The target was MraZ, a transcriptional regulator from a Verrucomicrobiota bacterium. Its site comprised the N-terminal segment, a strand and loop later in the chain, and the helical C-terminal region, which together presented many nonpolar side chains among a few polar and charged ones.

Target sequence: MVKALTRTVFVGTFRHSVDEKKRVAIPAKWRAAARGSQEFFVLPDPKNCLQVLPVTAMEKMLQKADDISIGDYERRDVVRVLASRGHATPCDKQGRIALTDELLQHAGIEKDAVLVGVLNRFEIWSPERWEQLDRTAMANFAEAARQVGL

Starting sequence of the 93-residue helical minibinder: SDEEAFDAIASTIVNVLRTRNSAEILALLKELLGIDDENMSQEERVAQFKKVLLTDFDLDFDEEDGEDALTDEDYDELFKAIIRHLRKAAAAN

Folding the sequences together gives this model.
Amino acid sequence: MVKALTRTVFVGTFRHSVDEKKRVAIPAKWRAAARGSQEFFVLPDPKNCLQVLPVTAMEKMLQKADDISIGDYERRDVVRVLASRGHATPCDKQGRIALTDELLQHAGIEKDAVLVGVLNRFEIWSPERWEQLDRTAMANFAEAARQVGL
Amino acid sequence: SDEEAFDAIASTIVNVLRTRNSAEILALLKELLGIDDENMSQEERVAQFKKVLLTDFDLDFDEEDGEDALTDEDYDELFKAIIRHLRKAAAAN
């Protein structure tokens, strides 16, 4: 019961450093959630962070893209272009993944990174950009909660 | 423990919901609060909740097989944990 939940989701927020070889440690709990995958795909995200998916999650994403109808080729092509821009990286023996200079520049990551679990994947943020998003998220929630009487 | 796992997942679902725009958050809150309906059987509530998990959070726990699969009671406990975390988050503001 607990095993199924912990193996299928990325939960929690961790603050890690990027080392001199541009690697960042993946929490041990998240390596188990990747169902034994030793490889991750790192993708740039339009929110100016990085998405990180285990191989199994990437395979599901590609499967859903193939299920898009023939008449929706534009959406299929967008998914395939995003996947082709992904940087596949093995997790090393110390549980770290390497990031390219391009990916680090996209996310504005220099020395410190915030790793944020988002259920079926996780995200890597600069601390400054994460703080800005969290502030906006709290304001948006407060307004919606007020409207429904929470 | 199971309660700790449910709380961690519920907390994360609430945090993911908060990254949406105000209209999406409002729609999701109405949908989640509507599932807590005294006129629904447990089976009906769990079915609607699974639909929300899949469509809004891309979660499908039914892909697990055998003894690792979630029961209807497990889904019900996760749902209650989400409602608790939503109410806590609203009270903090």

All structures and binding outcomes described here were computed rather than measured. Each candidate was made from, and compared with, the best design up to that point, called the parent sequence. Mutations always refer to the binder.

The first candidate carried E64N, in a loop where the glutamate formed a salt bridge with target R35. Predicted binding was essentially unchanged, and the mutation was not kept. The asparagine only grazed target L5, T8 and R35, suggesting that the salt bridge had contributed little.

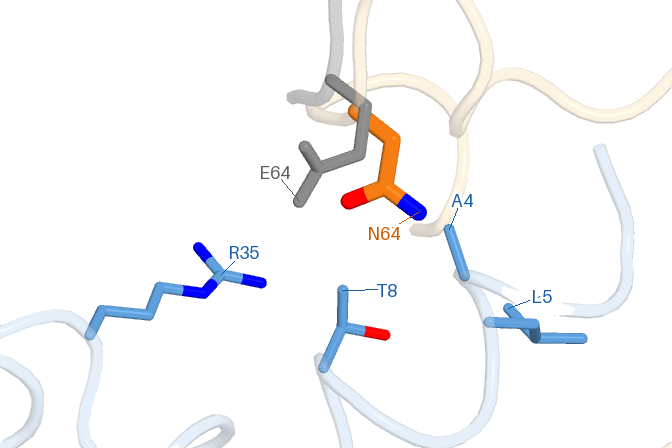
E64N near target A4, L5, T8 and R35, with the old side chain in gray, the new one in orange and target residues in blue. Throughout, dashed lines are the polar contacts of just the one model drawn; only those that persist from model to model count as bonds in the text.

K30Q replaced a helix 2 lysine that rested against target V148. It was computed to be neutral and was set aside. The glutamine made only slight contact with V148, so neither the lysine's charge nor its packing appeared important.

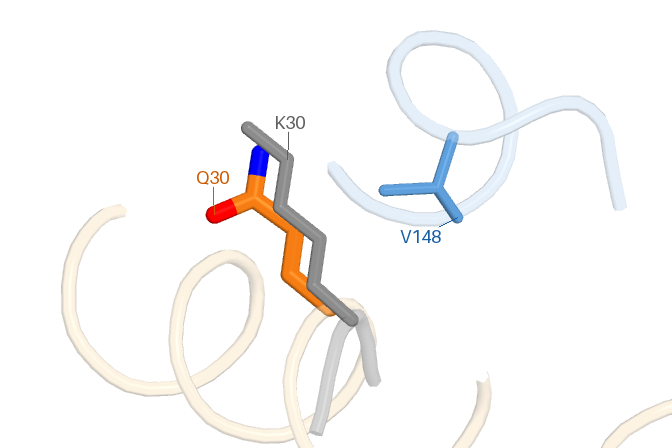
K30Q beside target V148.

A5R and I9K were introduced together in helix 1, where A5 touched target V2 and I9 lay against target L5 and V9. This candidate was a far poorer predicted binder. It could not be placed on the target with confidence, leaving no new contacts to interpret. Long, positively charged side chains probably suited this nonpolar patch poorly, although the two mutations were not separated.

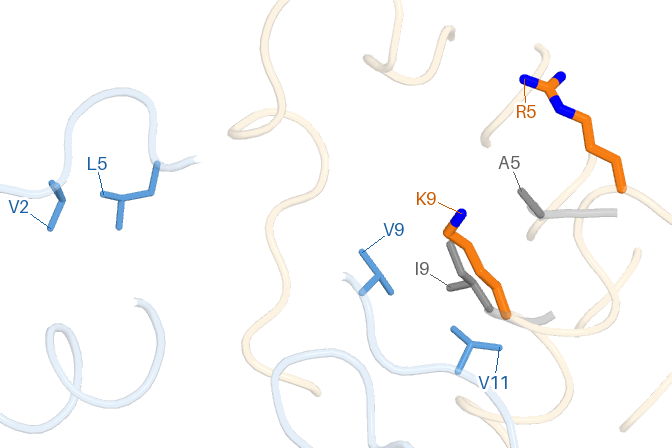
A5R and I9K with target V2, L5, V9 and V11.

I9Q changed only the isoleucine that contacted target L5 and V9. It was predicted to weaken binding greatly. The glutamine still reached L5 but not V9, and binder V16 and F57 lost contact with target L119, while binder D2 gained contacts at the target's N-terminus. Consistent with the lysine-containing candidate, position 9 seemed to need a hydrophobic side chain, as polar groups are costly to bury without a partner.

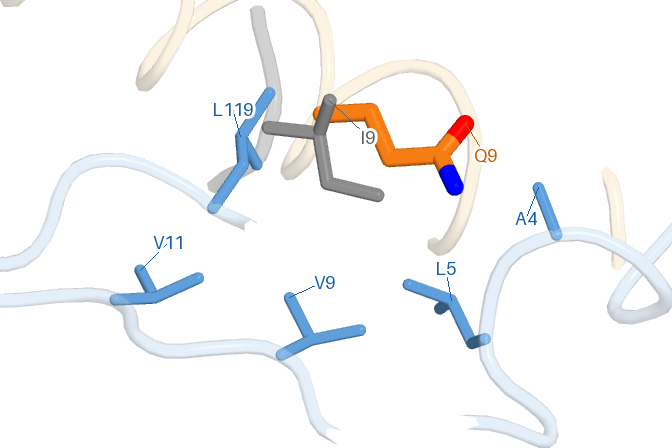
I9Q among target A4, L5, V9, V11 and L119.

D68M altered a loop aspartate that lightly brushed target M1 and A4. Predicted binding stayed about the same, and the parent sequence was retained. The methionine settled against target K3 and A4, but the hydrogen bond from binder S22 to target N140 disappeared, possibly offsetting the added packing.

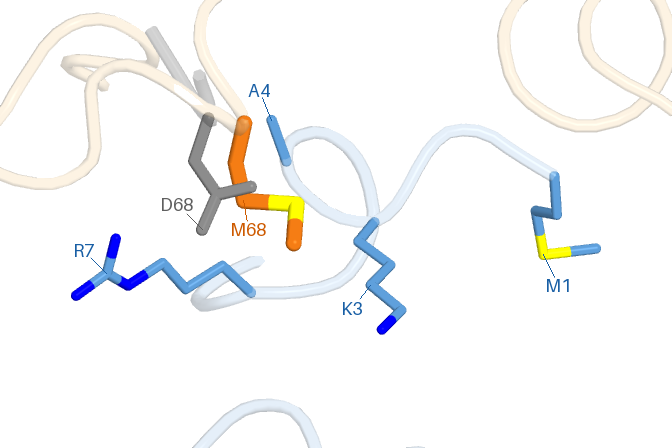
D68M near target M1, K3, A4 and R7.

The next candidate combined A5E, at the helix 1 alanine touching target V2, with I35L, at a loop position without stable target contact. It was a better predicted binder and became the parent sequence. E5 formed a hydrogen bond to the backbone of target L5, and binder A8 gained contact with target V11, whereas L35 remained unengaged. A carboxylate can accept a hydrogen bond from an exposed backbone amide, which offered a plausible explanation, but neither mutation was tested alone.

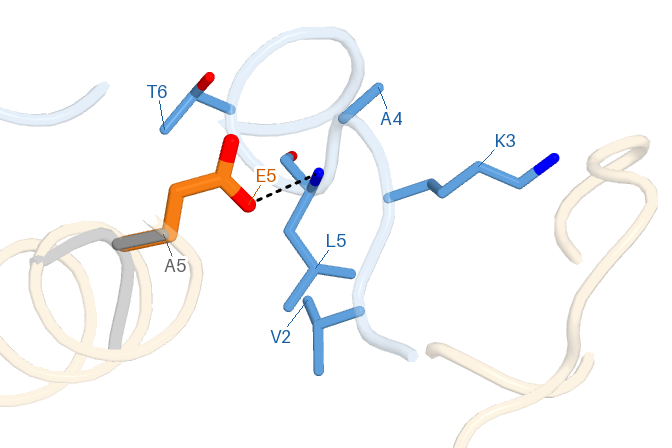
A5E alongside target V2, K3, A4, L5 and T6.

D68N exchanged the loop aspartate, now in marginal contact with target K3, for its neutral amide. The mutation was computed to be strongly unfavorable. The asparagine had no persistent target contact, and binder A8 separated from target V11. The contacts did not explain so large an effect, particularly as methionine had removed the same charge without penalty in the earlier parent sequence.

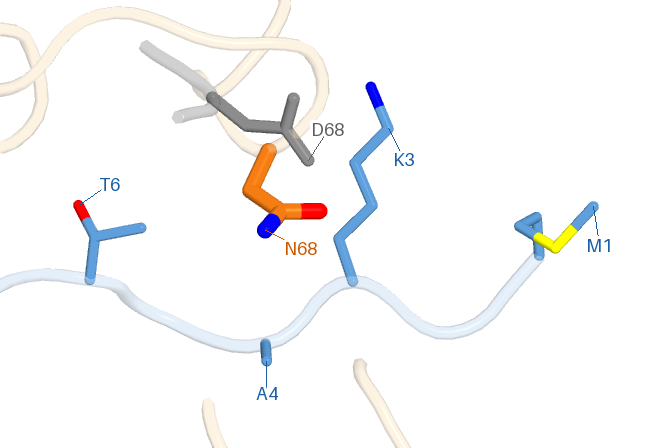
D68N near target M1, K3, A4 and T6.

N21D, in a loop, and D74E, in helix 4, changed residues that did not consistently touch the target. The pair made no appreciable difference to predicted binding and was not carried forward. D21 stayed unengaged and E74 only skimmed target V2 and K3, as might be expected of peripheral positions.

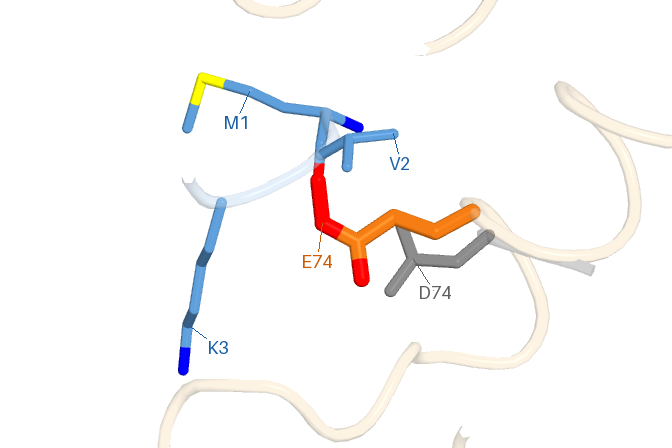
D74E near target M1, V2 and K3.

R18Y was paired with D58L. In helix 1, R18 formed a salt bridge with target D134 and lay across target A137 and F141, while loop residue D58 hydrogen-bonded to target N120. The combination was predicted to diminish binding sharply. The tyrosine contacted target A137, M138 and F141, and the leucine met target M61, I68 and N120. Added nonpolar contact apparently failed to make up for the lost polar interactions, although the penalty could not be assigned to either mutation.

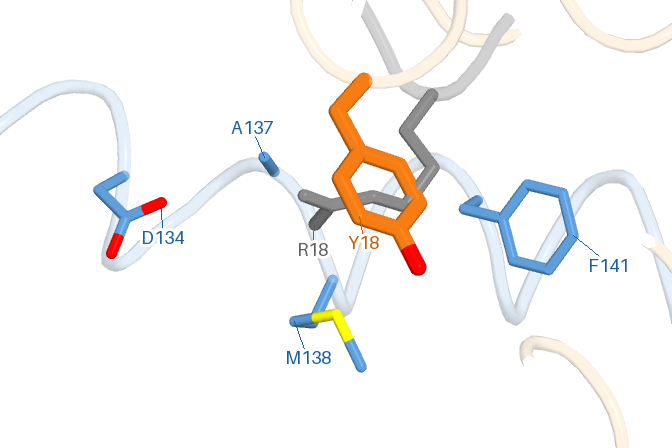
R18Y with target D134, A137, M138 and F141.

R18A shortened the same arginine, the partner of target D134, A137 and F141, with no accompanying mutation. The result was a poorer predicted binder. Alanine could not form the salt bridge and scarcely reached A137 and F141. Arginine probably suited this site because it combined a charged tip with a long aliphatic stem.

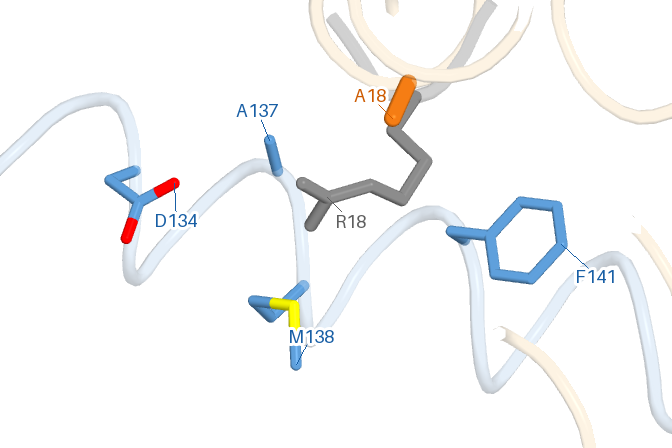
R18A with target D134, A137, M138 and F141.

D58S and F61Y modified the loop in which D58 hydrogen-bonded to target N120 and F61 leaned on target L5. Together they were computed to be highly unfavorable. The serine touched N120 without the hydrogen bond, and the tyrosine contacted target A4 instead of L5. Helix 1 contacts also rearranged, with binder I13 and V16 losing target L119. Either mutation, or both, may have disturbed how the binder sat on the target.

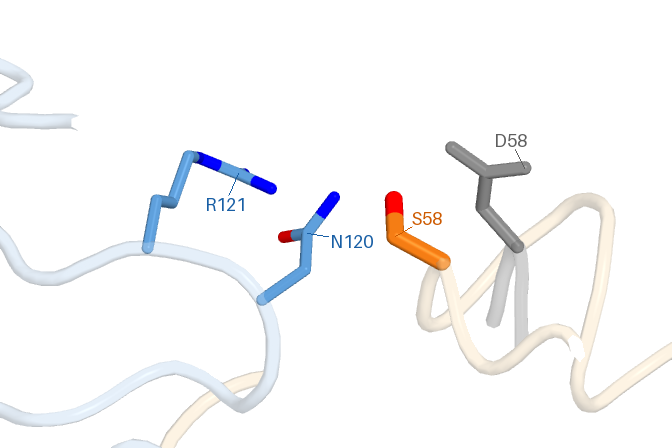
D58S beside target N120 and R121.

Another candidate joined R18Y, at the arginine engaging target D134, A137 and F141, to R87Q, at a helix 4 residue that just reached target L150. It was a much poorer predicted binder. Y18 retained A137 and F141 but lacked the salt bridge, Q87 remained marginal, and binder A8 and L29 lost target V11 and L150, respectively. Both tyrosine-containing candidates thus pointed to a preference for arginine at position 18, though each carried a second mutation.

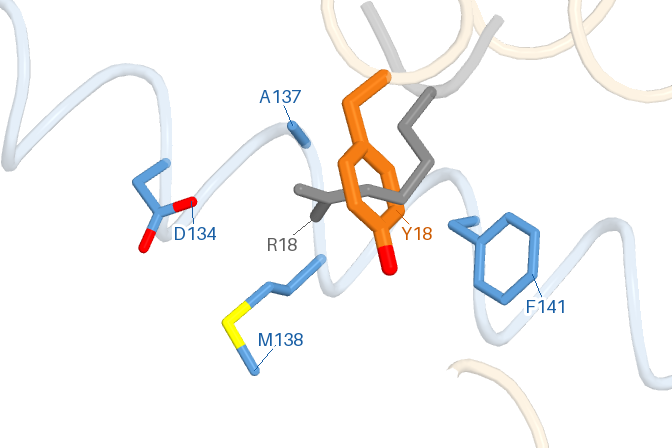
R18Y, from the pairing with R87Q, near target D134, A137, M138 and F141.

L33Y replaced a helix 2 leucine nestled against target V148 and L150. It was predicted to weaken binding substantially. The tyrosine kept only L150, and binder L29 lost its own contact with that residue. The larger, rigid ring likely fitted this aliphatic cluster less well than leucine.

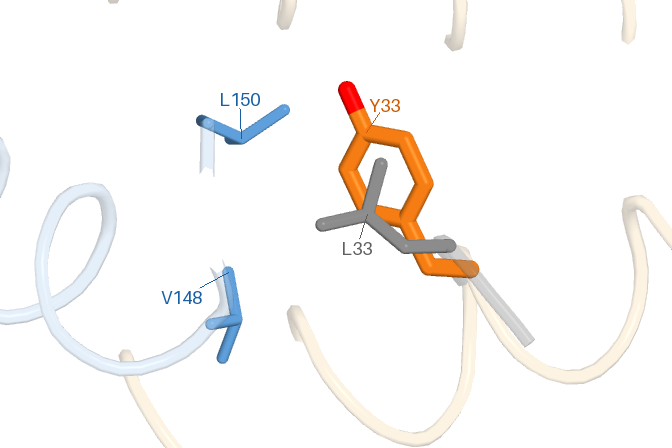
L33Y beside target V148 and L150.

E5Y substituted the glutamate that hydrogen-bonded to the backbone of target L5. This mutation was computed to be very unfavorable. The tyrosine lay against target A4 and L5 without that bond, and binder D2 and L70 lost target V2 and L5, respectively. The backbone interaction therefore seemed more valuable here than aromatic packing.

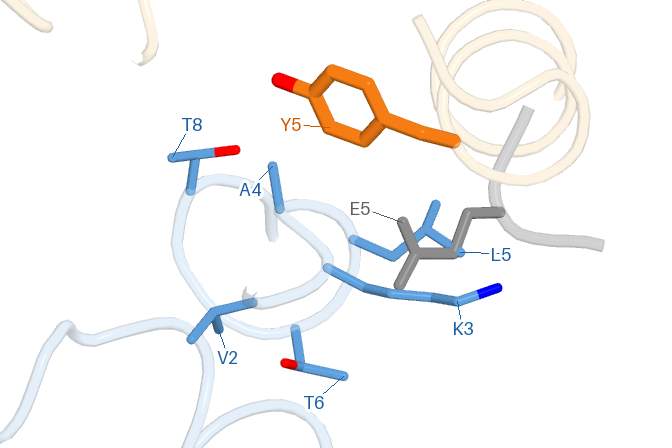
E5Y among target V2, K3, A4, L5, T6 and T8.

D60P changed a loop aspartate that had no stable contact with the target. It was predicted to strengthen binding, and this candidate became the parent sequence. The proline packed against target T8, V9, L119 and N120, and its backbone hydrogen-bonded to target R35. Elsewhere, binder T19, S22 and L35 gained contacts, while binder V16, L33 and F57 lost some. The nonpolar ring probably helped by spanning two parts of the site, and it may also have stiffened the loop.

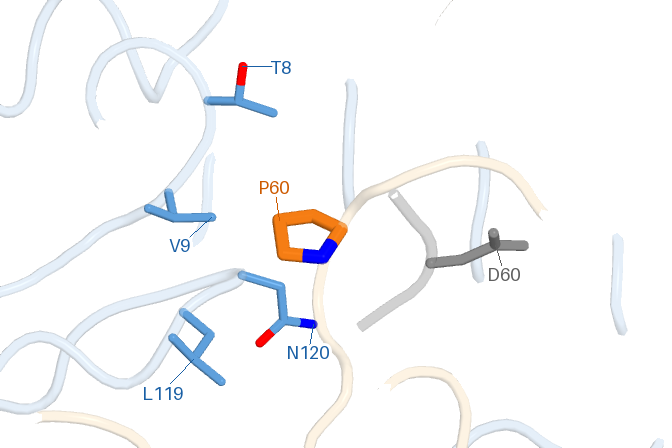
D60P with target T8, V9, L119 and N120, the old binder superimposed on the new pose.

L26V and A89M were made together, at a helix 2 leucine touching target A144 and Q147 and a helix 4 alanine touching target F141. The pair was predicted to diminish binding. Both new residues kept those partners, but binder L29 lost target A144, and binder L33 and L35 lost target V148. Altered side-chain volumes may have loosened the neighboring packing, though the individual effects were unresolved.

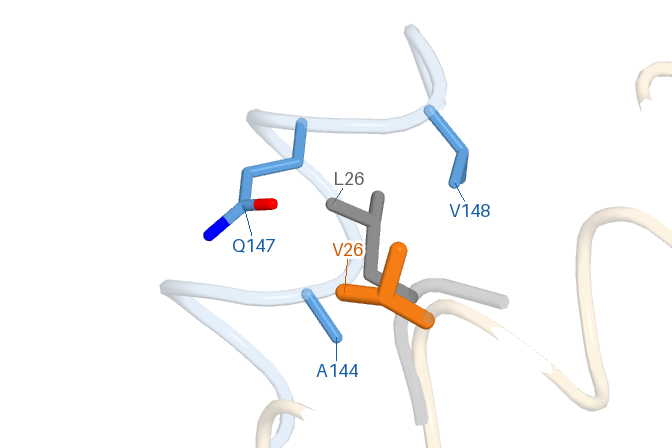
L26V near target A144, Q147 and V148.

P60M replaced the proline that contacted target T8, V9, L119 and N120 and, through its backbone, R35. This candidate was a far poorer predicted binder. The methionine made no lasting target contact, and binder E5, A8 and S22 also lost packing. Hydrophobicity alone thus appeared insufficient, implicating proline's compact shape or backbone constraint.

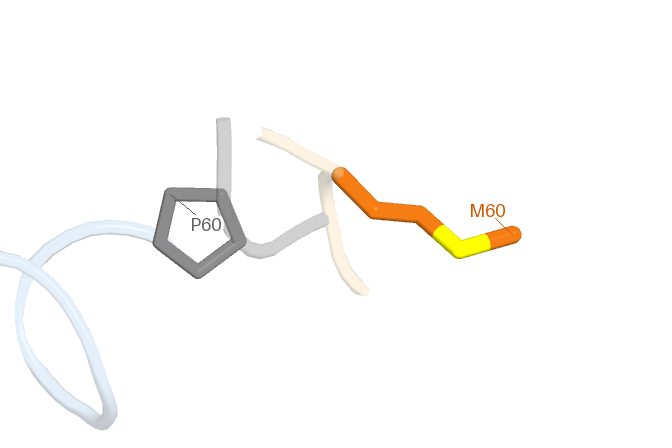
P60M with the old binder superimposed on the new pose and no target residue close enough to be drawn.

R18E was then combined with P60M, changing both the arginine that engaged target D134, A137 and F141 and the proline seated against target T8, V9, L119 and N120. The combination was computed to be unfavorable. E18 retained only F141, and M60 again found no stable partner. Although glutamate could not pair with D134, the penalty was milder than for P60M alone. The contacts did not clearly explain this, and the value of R18 may depend on the surrounding sequence.

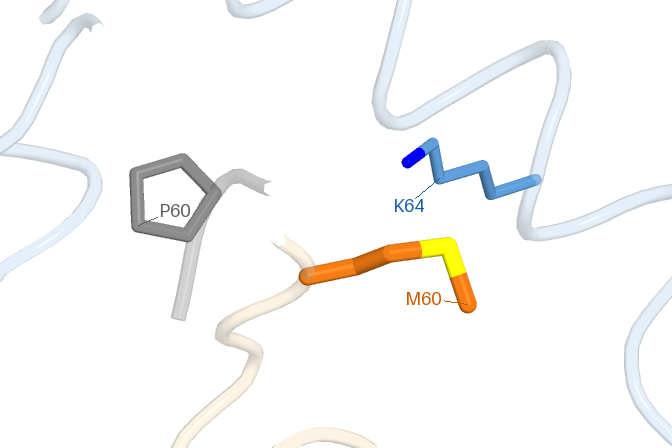
P60M, from the pairing with R18E, near target K64, with the old binder superimposed on the new pose.

The best design overall carried A5E, I35L and D60P. It was a far better predicted binder than the starting design, and its interface was modelled with confidence.

Final sequence: SDEEEFDAIASTIVNVLRTRNSAEILALLKELLGLDDENMSQEERVAQFKKVLLTDFDLPFDEEDGEDALTDEDYDELFKAIIRHLRKAAAAN

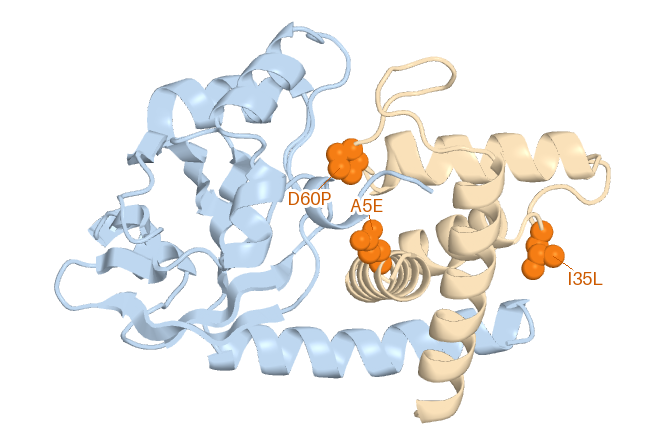
The whole final complex, with the target in pale blue, the binder in pale orange and the side chains that differ from the start as orange spheres.

Taken together, the predictions favored a binder that covered the target's nonpolar patches with closely fitting aliphatic side chains. These included isoleucine at position 9, against target L5 and V9, and leucine at position 33, which joined binder L26 and L29 along the target's C-terminal helix. Proline was favored at position 60, where it bridged target T8 and V9 on one side and L119 and N120 on the other. The preferred polar residues had specific partners: glutamate at position 5 met the backbone of target L5, arginine at 18 paired with target D134, and aspartate at 58 engaged target N120 and R121, although position 58 was only varied alongside other mutations.

The predictions argued against a polar side chain at position 9, tyrosine at 5 or 33, alanine at 18, methionine in place of the proline at 60 and, for unclear reasons, asparagine at 68. Candidates with tyrosine at 18 or 61 also fared badly, though always with a second mutation. The substitutions tried at positions 21, 30, 64 and 74 were tolerated without gain. Overall, the computed results favored snug nonpolar packing and well-placed polar bonds over added bulk.